Researcher: The target is a cytochrome b5 heme-binding domain-containing protein from Mesangiospermae.

Target sequence: MAAELTAAQLRAYDGSDPSKPIYVSVRGKVYDVTSGRGFYGPGGAYAIFAGREASRALGKMSKDDADVSGDLSGLSDKELGVLADWETKFQAKYPVVARLTE

Starting nanobody, numbered sequentially: DVQLVESGGGLVQPGGSLRLSCAASGFTFPIDAEGWFRQAPGKEREFIGSIMVRYGTAFYAVSEKGRFTISRDNSKNTLYLQMNSLRPEDTAVYYCAADTLRSRSDIFEYWGQGTLVTVSS

Modelled complex:
């Protein structure tokens, strides 16, 4: 049974505290990406997504901080397809540990 | 049987360009993502960028500042890295890496042997 996290609570799992796991939310599912610490941990290529809802940025393949959100408005069919491919990859590699709530 | 083979490295002058290739063979599951990395002498391996194979959309490390372009020819199962405006600090062994949905590793399970790029006047 998955727990629930608010966006504010999710931020505690951004990798800055090495005693905590690293979480990334994709389409409201919170994945434990700690096994991917090389990319999602501090200084990693995907660190900007740690502790955050990353759906828009993943669909757009963007590292712009303003795109790190759950807002999918304006995304093209191609961008939504890219997001779906990321979702499939996350589901294949990482456990879901919570869902994101307001 | 699974292979990733980089080619196209060599000696180039500052300001020059190179295109690296990475040919993939022997995969029993489709490659869903690929990436380019490099490692300079005495340094940690550095991520350059990755591509989601189905749509060909690339994701770049911020440090590249638009000098490098990643593309893929899916009919040839070959990944490319176009490098422009090369500088001596780009000297490194360049590696391609691949992932399938069946791999259990971090981000990329499969790695090539690398191709050396030397940028020197």
């Amino acid at each position: 049974m998955a727990a629930e996290l608010t966006a504010a609570q999710l931020r505690a799992y951004d990798g800055s505290d090495p005693s905590k796991p690293i979480y990334v939310s994709v389409r409201g599912k919170v994945y434990d990406v700690t096994s991917g610490r090389g990319f999602y941990g501090p200084g990693g290529a995907y660190a900007i997504f740690a502790g955050r809802e990353a759906s828009r940025a993943l669909g757009k393949m963007s590292k712009d901080d303003a795109d790190v959100s759950g807002d999918l408005s304006g995304l093209s069919d191609k961008e939504l397809g890219v997001l779906a491919d990321w979702e499939t990859k996350f589901q294949a590699k990482y456990p879901v540990v919570a869902r994101l709530t307001e | 049987d699974v292979q990733l083979v980089e080619s196209g490295g060599g000696l180039v002058q500052p300001g020059g360009s190179l295109r690296l290739s990475c040919a993939a063979s022997g995969f029993t599951f489709p490659i869903d993502a690929e990436g380019w990395f490099r490692q300079a002498p005495g340094k940690e391996r550095e991520f350059i960028g990755s591509i989601m194979v189905r749509y060909g959309t690339a994701f770049y490390a911020v440090s590249e500042k638009g000098r490098f372009t990643i593309s893929r020819d899916n009919s040839k199962n070959t990944l490319y890295l176009q490098m422009n405006s090369l500088r001596p600090e780009d000297t490194a062994v360049y590696y391609c890496a691949a992932d399938t949905l069946r791999s259990r590793s971090d981000i990329f399970e499969y790695w090539g042997q690398g191709t050396l790029v030397t940028v020197s006047s």

Modeller: All structures and binding effects here are predictions from computer-generated interfaces, not measurements.

Researcher: What does D99Y do in the binder's CDR3?

Modeller: It scores far below the starting design. Asp99 forms salt bridges with target Lys89 and Lys93, which a neutral tyrosine cannot make. That loss is a likely cause, though the variant cannot be placed reliably on the target.

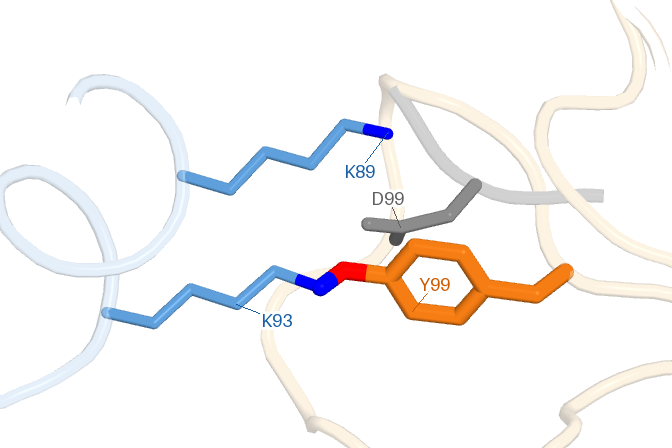
D99Y beside target Lys89 and Lys93, with the old side chain gray, the new one orange and target residues blue. These views use one predicted model apiece and draw its polar contacts as dashes; the text counts only contacts that most of the models share.

Researcher: And T100S+I107A, also in CDR3?

Modeller: The calculation strongly disfavors the pair. Thr100 only grazes target Lys93, while Ile107 rests against target Phe39. Alanine may lose that packing, but there is no dependable model of this complex, and neither substitution is isolated.

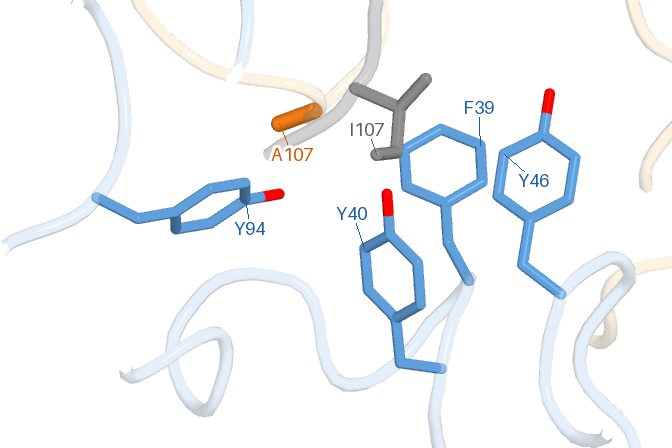
I107A with target Phe39, Tyr40, Tyr46 and Tyr94.

Researcher: What about D32H in CDR1?

Modeller: It is predicted to improve binding and is carried forward. Asp32 has a salt bridge to target Lys89. His32 instead hydrogen-bonds to the target's Asp85 backbone and packs against Asp85, Thr88 and Lys89. Elsewhere, binder Tyr55, Ala61 and Arg104 gain contacts with target Asp85, Lys63 and Lys93, respectively. The broader fit seems to outweigh the lost charge pair.

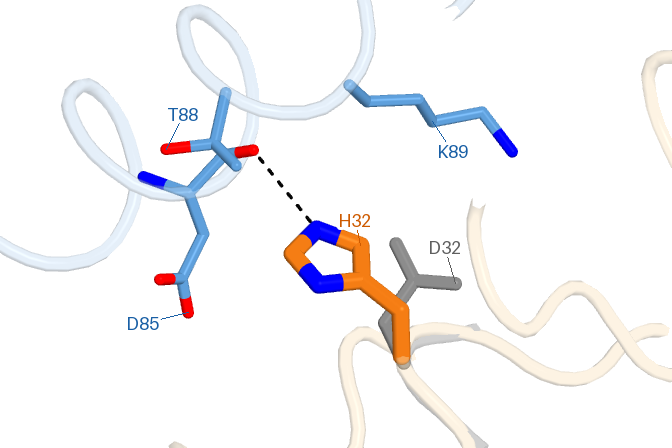
D32H with target Asp85, Thr88 and Lys89.

Researcher: How does Y55E in CDR2 fare?

Modeller: It scores far below the best design so far. Tyr55 lies along a target helix, against Lys78, Gly81, Val82 and Asp85. The variant has no reliable pose; glutamate probably cannot replace the ring's surface and may repel Asp85.

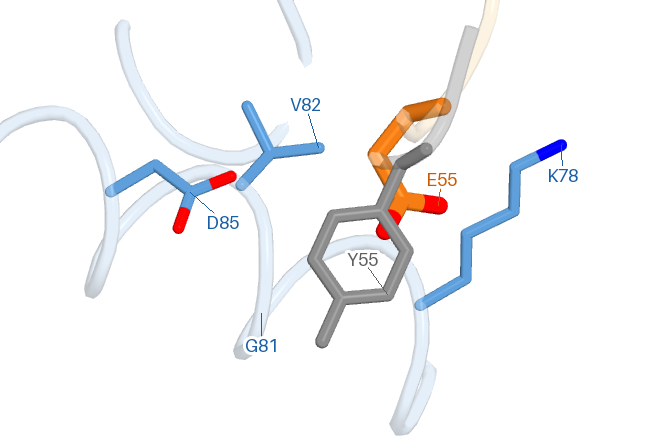
Y55E with target Lys78, Gly81, Val82 and Asp85.

Researcher: And S50R in CDR2?

Modeller: It is predicted to impair binding. Ser50 lightly touches target Tyr46. Arginine hydrogen-bonds to that tyrosine and packs against target Trp86, but brings positive charge near target Lys89, which may cost more than those contacts repay.

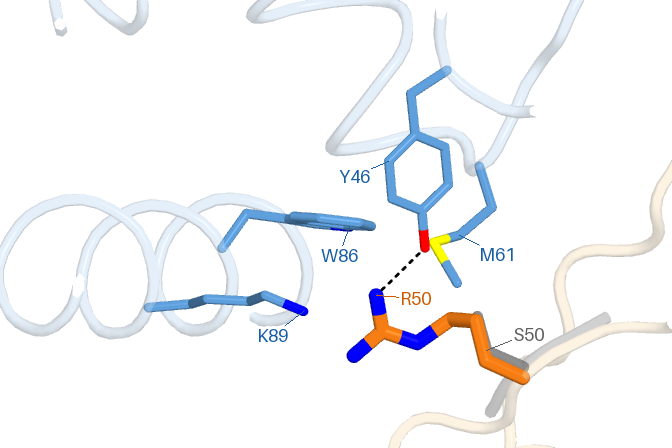
S50R with target Tyr46, Met61, Trp86 and Lys89.

Researcher: What happens with T57Y in the same loop?

Modeller: The calculation heavily disfavors it. Thr57 sits against target Met61, and with tyrosine no trustworthy arrangement emerges. The ring may be too large for the space.

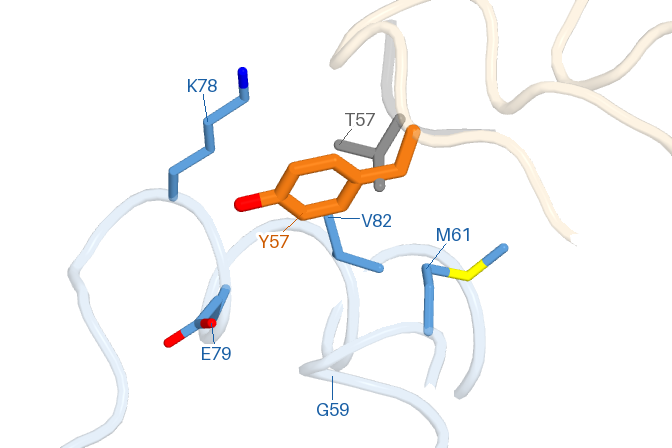
T57Y with target Met61, Lys78 and Val82.

Researcher: What about L101H in CDR3?

Modeller: It scores far below the best design so far. Leu101 packs against target Lys89 and Ala92, whereas histidine meets Thr88 and Lys89. Binder Tyr55 gains a backbone hydrogen bond to target Lys78, but binder His32 loses its bond to Asp85 and its packing with Thr88, and binder Arg104 leaves Lys93. The polar ring may unsettle the fit along this helix.

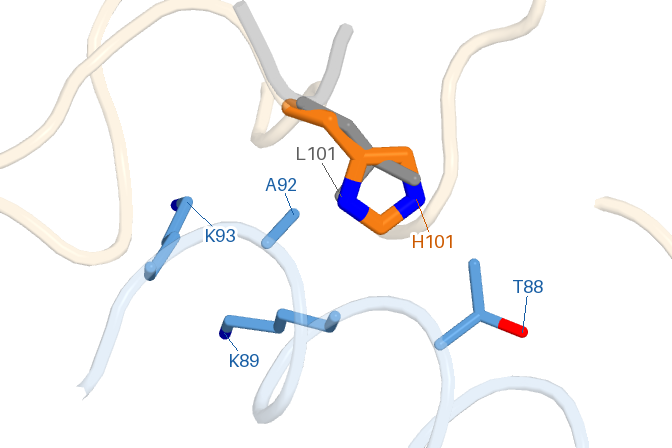
L101H with target Thr88, Lys89, Ala92 and Lys93.

Researcher: And S105G+I107E, both in CDR3?

Modeller: The calculation favors this variant, making it the best design so far. Ser105 has no stable contact, while Gly105 bonds backbone to backbone with target Lys93. Ile107 packs against target Gly36 and Phe39, and its backbone bonds to Lys89. Glu107 keeps the latter two contacts and adds packing with the target's Tyr40 and Tyr46, hydrogen bonds to Tyr40 and Tyr94, and a salt bridge to Lys89. A carboxylate plausibly suits this aromatic patch because it offers hydroxyls and a positive charge, though this comparison cannot divide the credit.

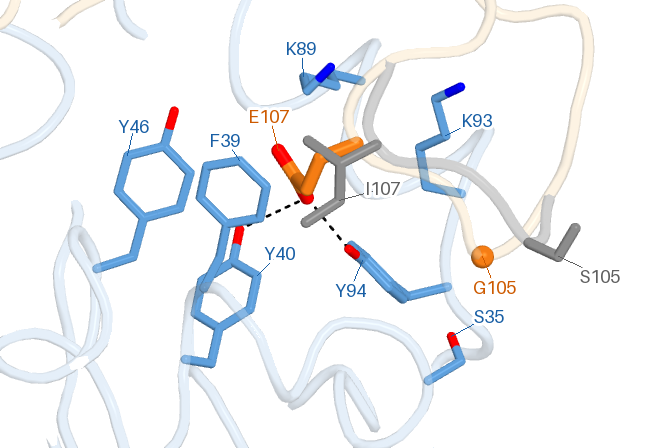
S105G+I107E with target Phe39, Tyr40, Tyr46, Lys89, Lys93 and Tyr94.

Researcher: What does L101N do?

Modeller: Predicted binding is essentially unchanged, so leucine stays. Asparagine keeps the packing against target Lys89 and Ala92, although binder Tyr55 loses contact with target Asp85. Histidine's problem may therefore be shape more than polarity.

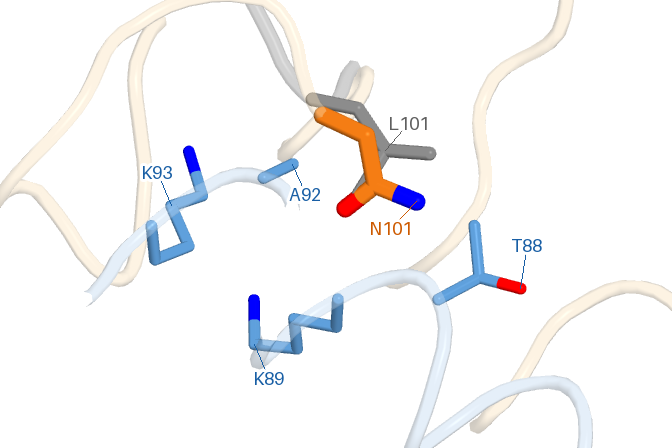
L101N with target Thr88, Lys89, Ala92 and Lys93.

Researcher: How about G105Q?

Modeller: It scores about level and is not kept. Glutamine loses the backbone bond to target Lys93 and only brushes Ser35, while binder Ser50 gains a possibly compensating hydrogen bond to target Tyr46.

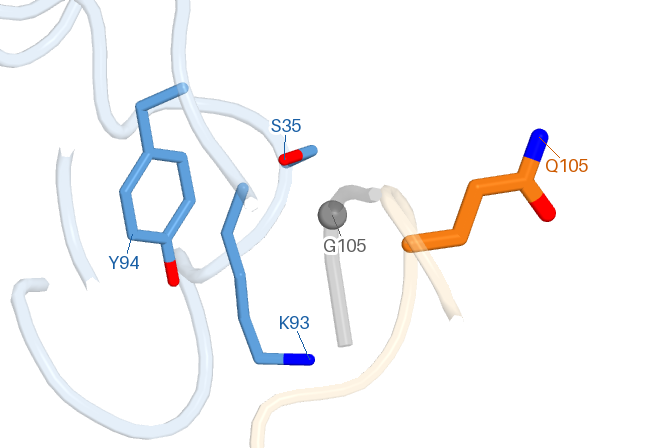
G105Q with target Ser35, Lys93 and Tyr94.

Researcher: And A58T+G105R, spanning CDR2 and CDR3?

Modeller: Together they are predicted to impair binding. Thr58, like alanine, hardly reaches target Met61, and Arg105 trades the Lys93 backbone bond for a glancing contact with target Ser35. Binder Asp99 also loses its salt bridge to target Lys89, and binder Glu107 its hydrogen bond to target Tyr40, which may explain the drop.

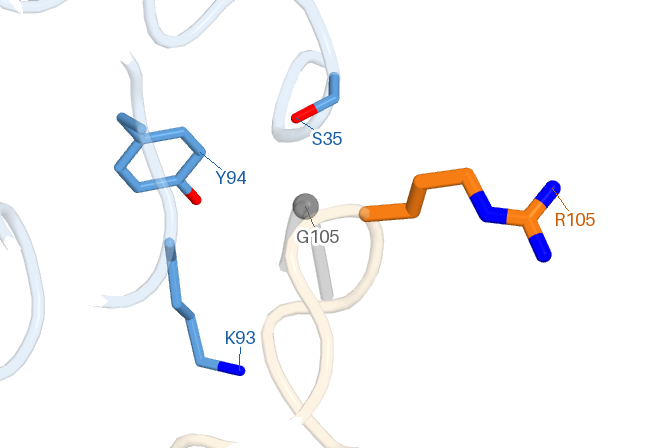
G105R with target Ser35, Lys93 and Tyr94.

Researcher: What does G105R do alone?

Modeller: The calculation is about neutral, and glycine stays. Arginine again lacks the backbone bond, just skimming target Ser35 and Lys93. That bond appears dispensable, and the preceding drop seems to involve A58T, alone or in combination.

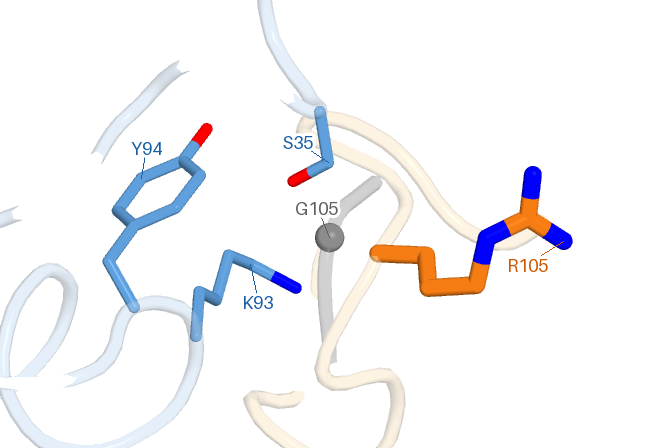
G105R with target Ser35, Lys93 and Tyr94.

Researcher: What about A58T+D106P?

Modeller: It roughly ties with the best design so far and is not adopted. Position 58 still grazes target Met61, and proline preserves Asp106's backbone bond to target Lys93. Other changes may cancel out: binder His32, for example, loses its bond to target Asp85 but gains packing against Trp86.

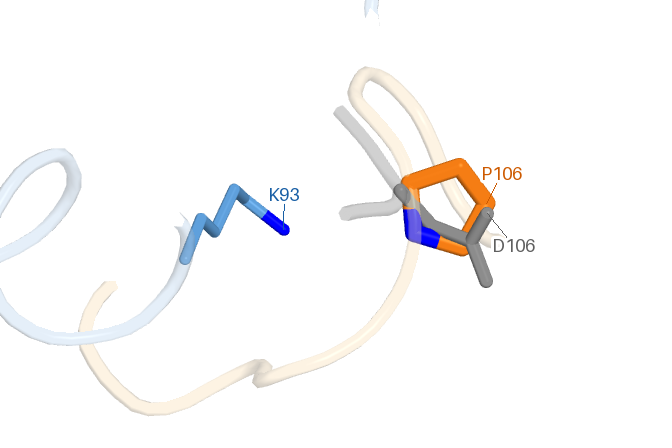
D106P with target Lys93.

Researcher: And A58I?

Modeller: It is predicted to impair binding greatly. Isoleucine loses alanine's faint contact with target Met61, and neighbouring binder Phe59 comes away from target Phe49. Extra bulk might shift CDR2, but the contacts do not fully explain so large a drop.

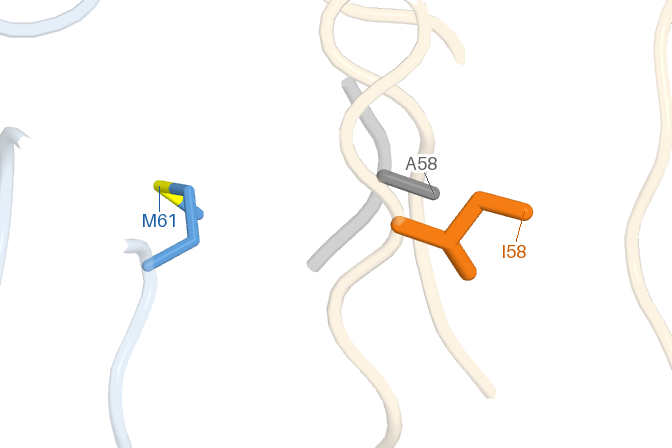
A58I with target Met61.

Researcher: How does D106E in CDR3 fare?

Modeller: It scores about the same, so aspartate remains. Both residues bond to target Lys93 through the backbone, as proline does, which suggests the side chain matters little.

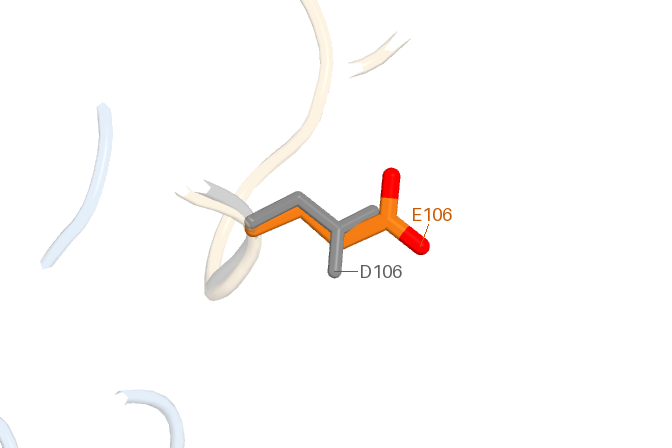
D106E, with no target residue close enough to be drawn.

Researcher: What happens with H32T+E107I?

Modeller: The calculation disfavors the pair. Thr32 loses histidine's hold on target Asp85. Ile107 retains only the packing against target Phe39 and the backbone bond to Lys89, giving up the tyrosine contacts and the salt bridge. Either substitution could contribute.

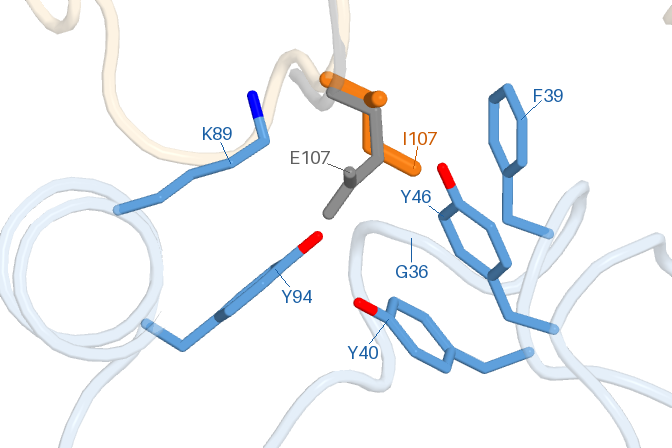
E107I with target Phe39, Tyr40, Tyr46, Lys89 and Tyr94.

Researcher: What about A33M in CDR1?

Modeller: It scores above the best design so far and is kept. Ala33 makes no consistent contact, whereas methionine reaches target Trp86 and Lys89, probably filling space with its flexible, nonpolar chain. Binder Tyr55, Phe59 and Glu64 also gain contacts with target Lys78, Ser62 and Lys63, respectively, while binder Phe47 leaves target Phe39.

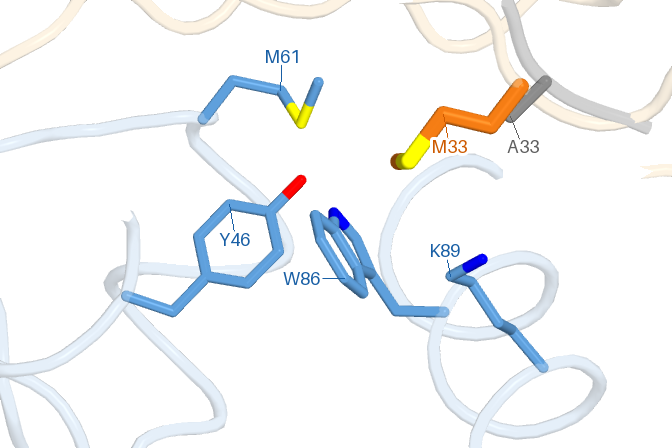
A33M with target Tyr46, Met61, Trp86 and Lys89.

Researcher: And E107I by itself?

Modeller: It is strongly disfavored, so glutamate stays. Isoleucine still meets target Phe39 and keeps the backbone bond to Lys89, but loses the salt bridge and the tyrosine contacts. Binder Phe47 regains Phe39, while binder Glu64 loses its bond to target Lys63. This isolates position 107 and suggests that hydrophobic packing cannot replace its polar network.

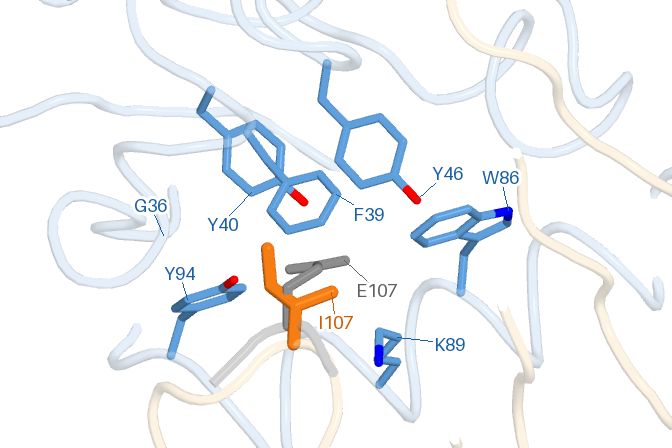
E107I with target Phe39, Tyr40, Tyr46, Trp86, Lys89 and Tyr94.

Researcher: Which design is best overall?

Modeller: The one carrying D32H+A33M+S105G+I107E, which scores far above the start and has a confidently predicted interface.

Final sequence: DVQLVESGGGLVQPGGSLRLSCAASGFTFPIHMEGWFRQAPGKEREFIGSIMVRYGTAFYAVSEKGRFTISRDNSKNTLYLQMNSLRPEDTAVYYCAADTLRSRGDEFEYWGQGTLVTVSS

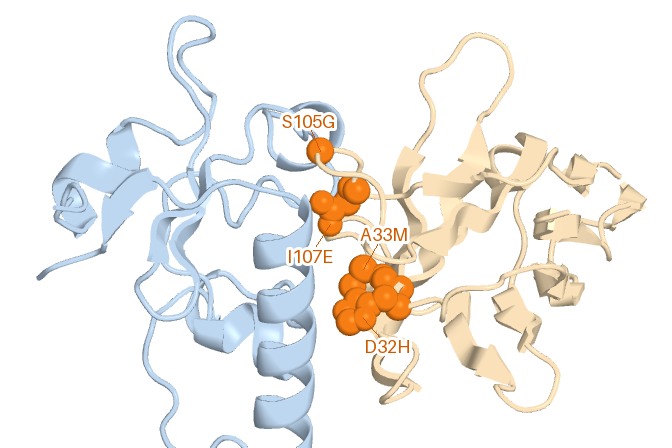
The final complex, with the target pale blue, the binder pale orange and side chains that differ from the start as orange spheres.

Researcher: What does this target want from a binder?

Modeller: The predictions favor acidic side chains facing its lysines: binder Asp99 with target Lys89 and Lys93, and binder Glu107 with target Lys89, Tyr40 and Tyr94. Along the target helix, they favor binder His32 against Asp85, Met33 against Trp86, and an aromatic Tyr55 over Gly81 and Val82. Binder Phe37 and Phe108 cover target Phe39, and binder Phe59 meets target Tyr46 and Phe49, though no variant tests these phenylalanines.

Binder positions 105 and 106 contact the target through their backbones and tolerate several side chains, while 101 accepts leucine or asparagine. The predictions disfavor arginine at 50, tyrosine at 57, isoleucine at 58 and histidine at 101, as well as giving up the ring at 55 or the carboxylates at 99 and 107.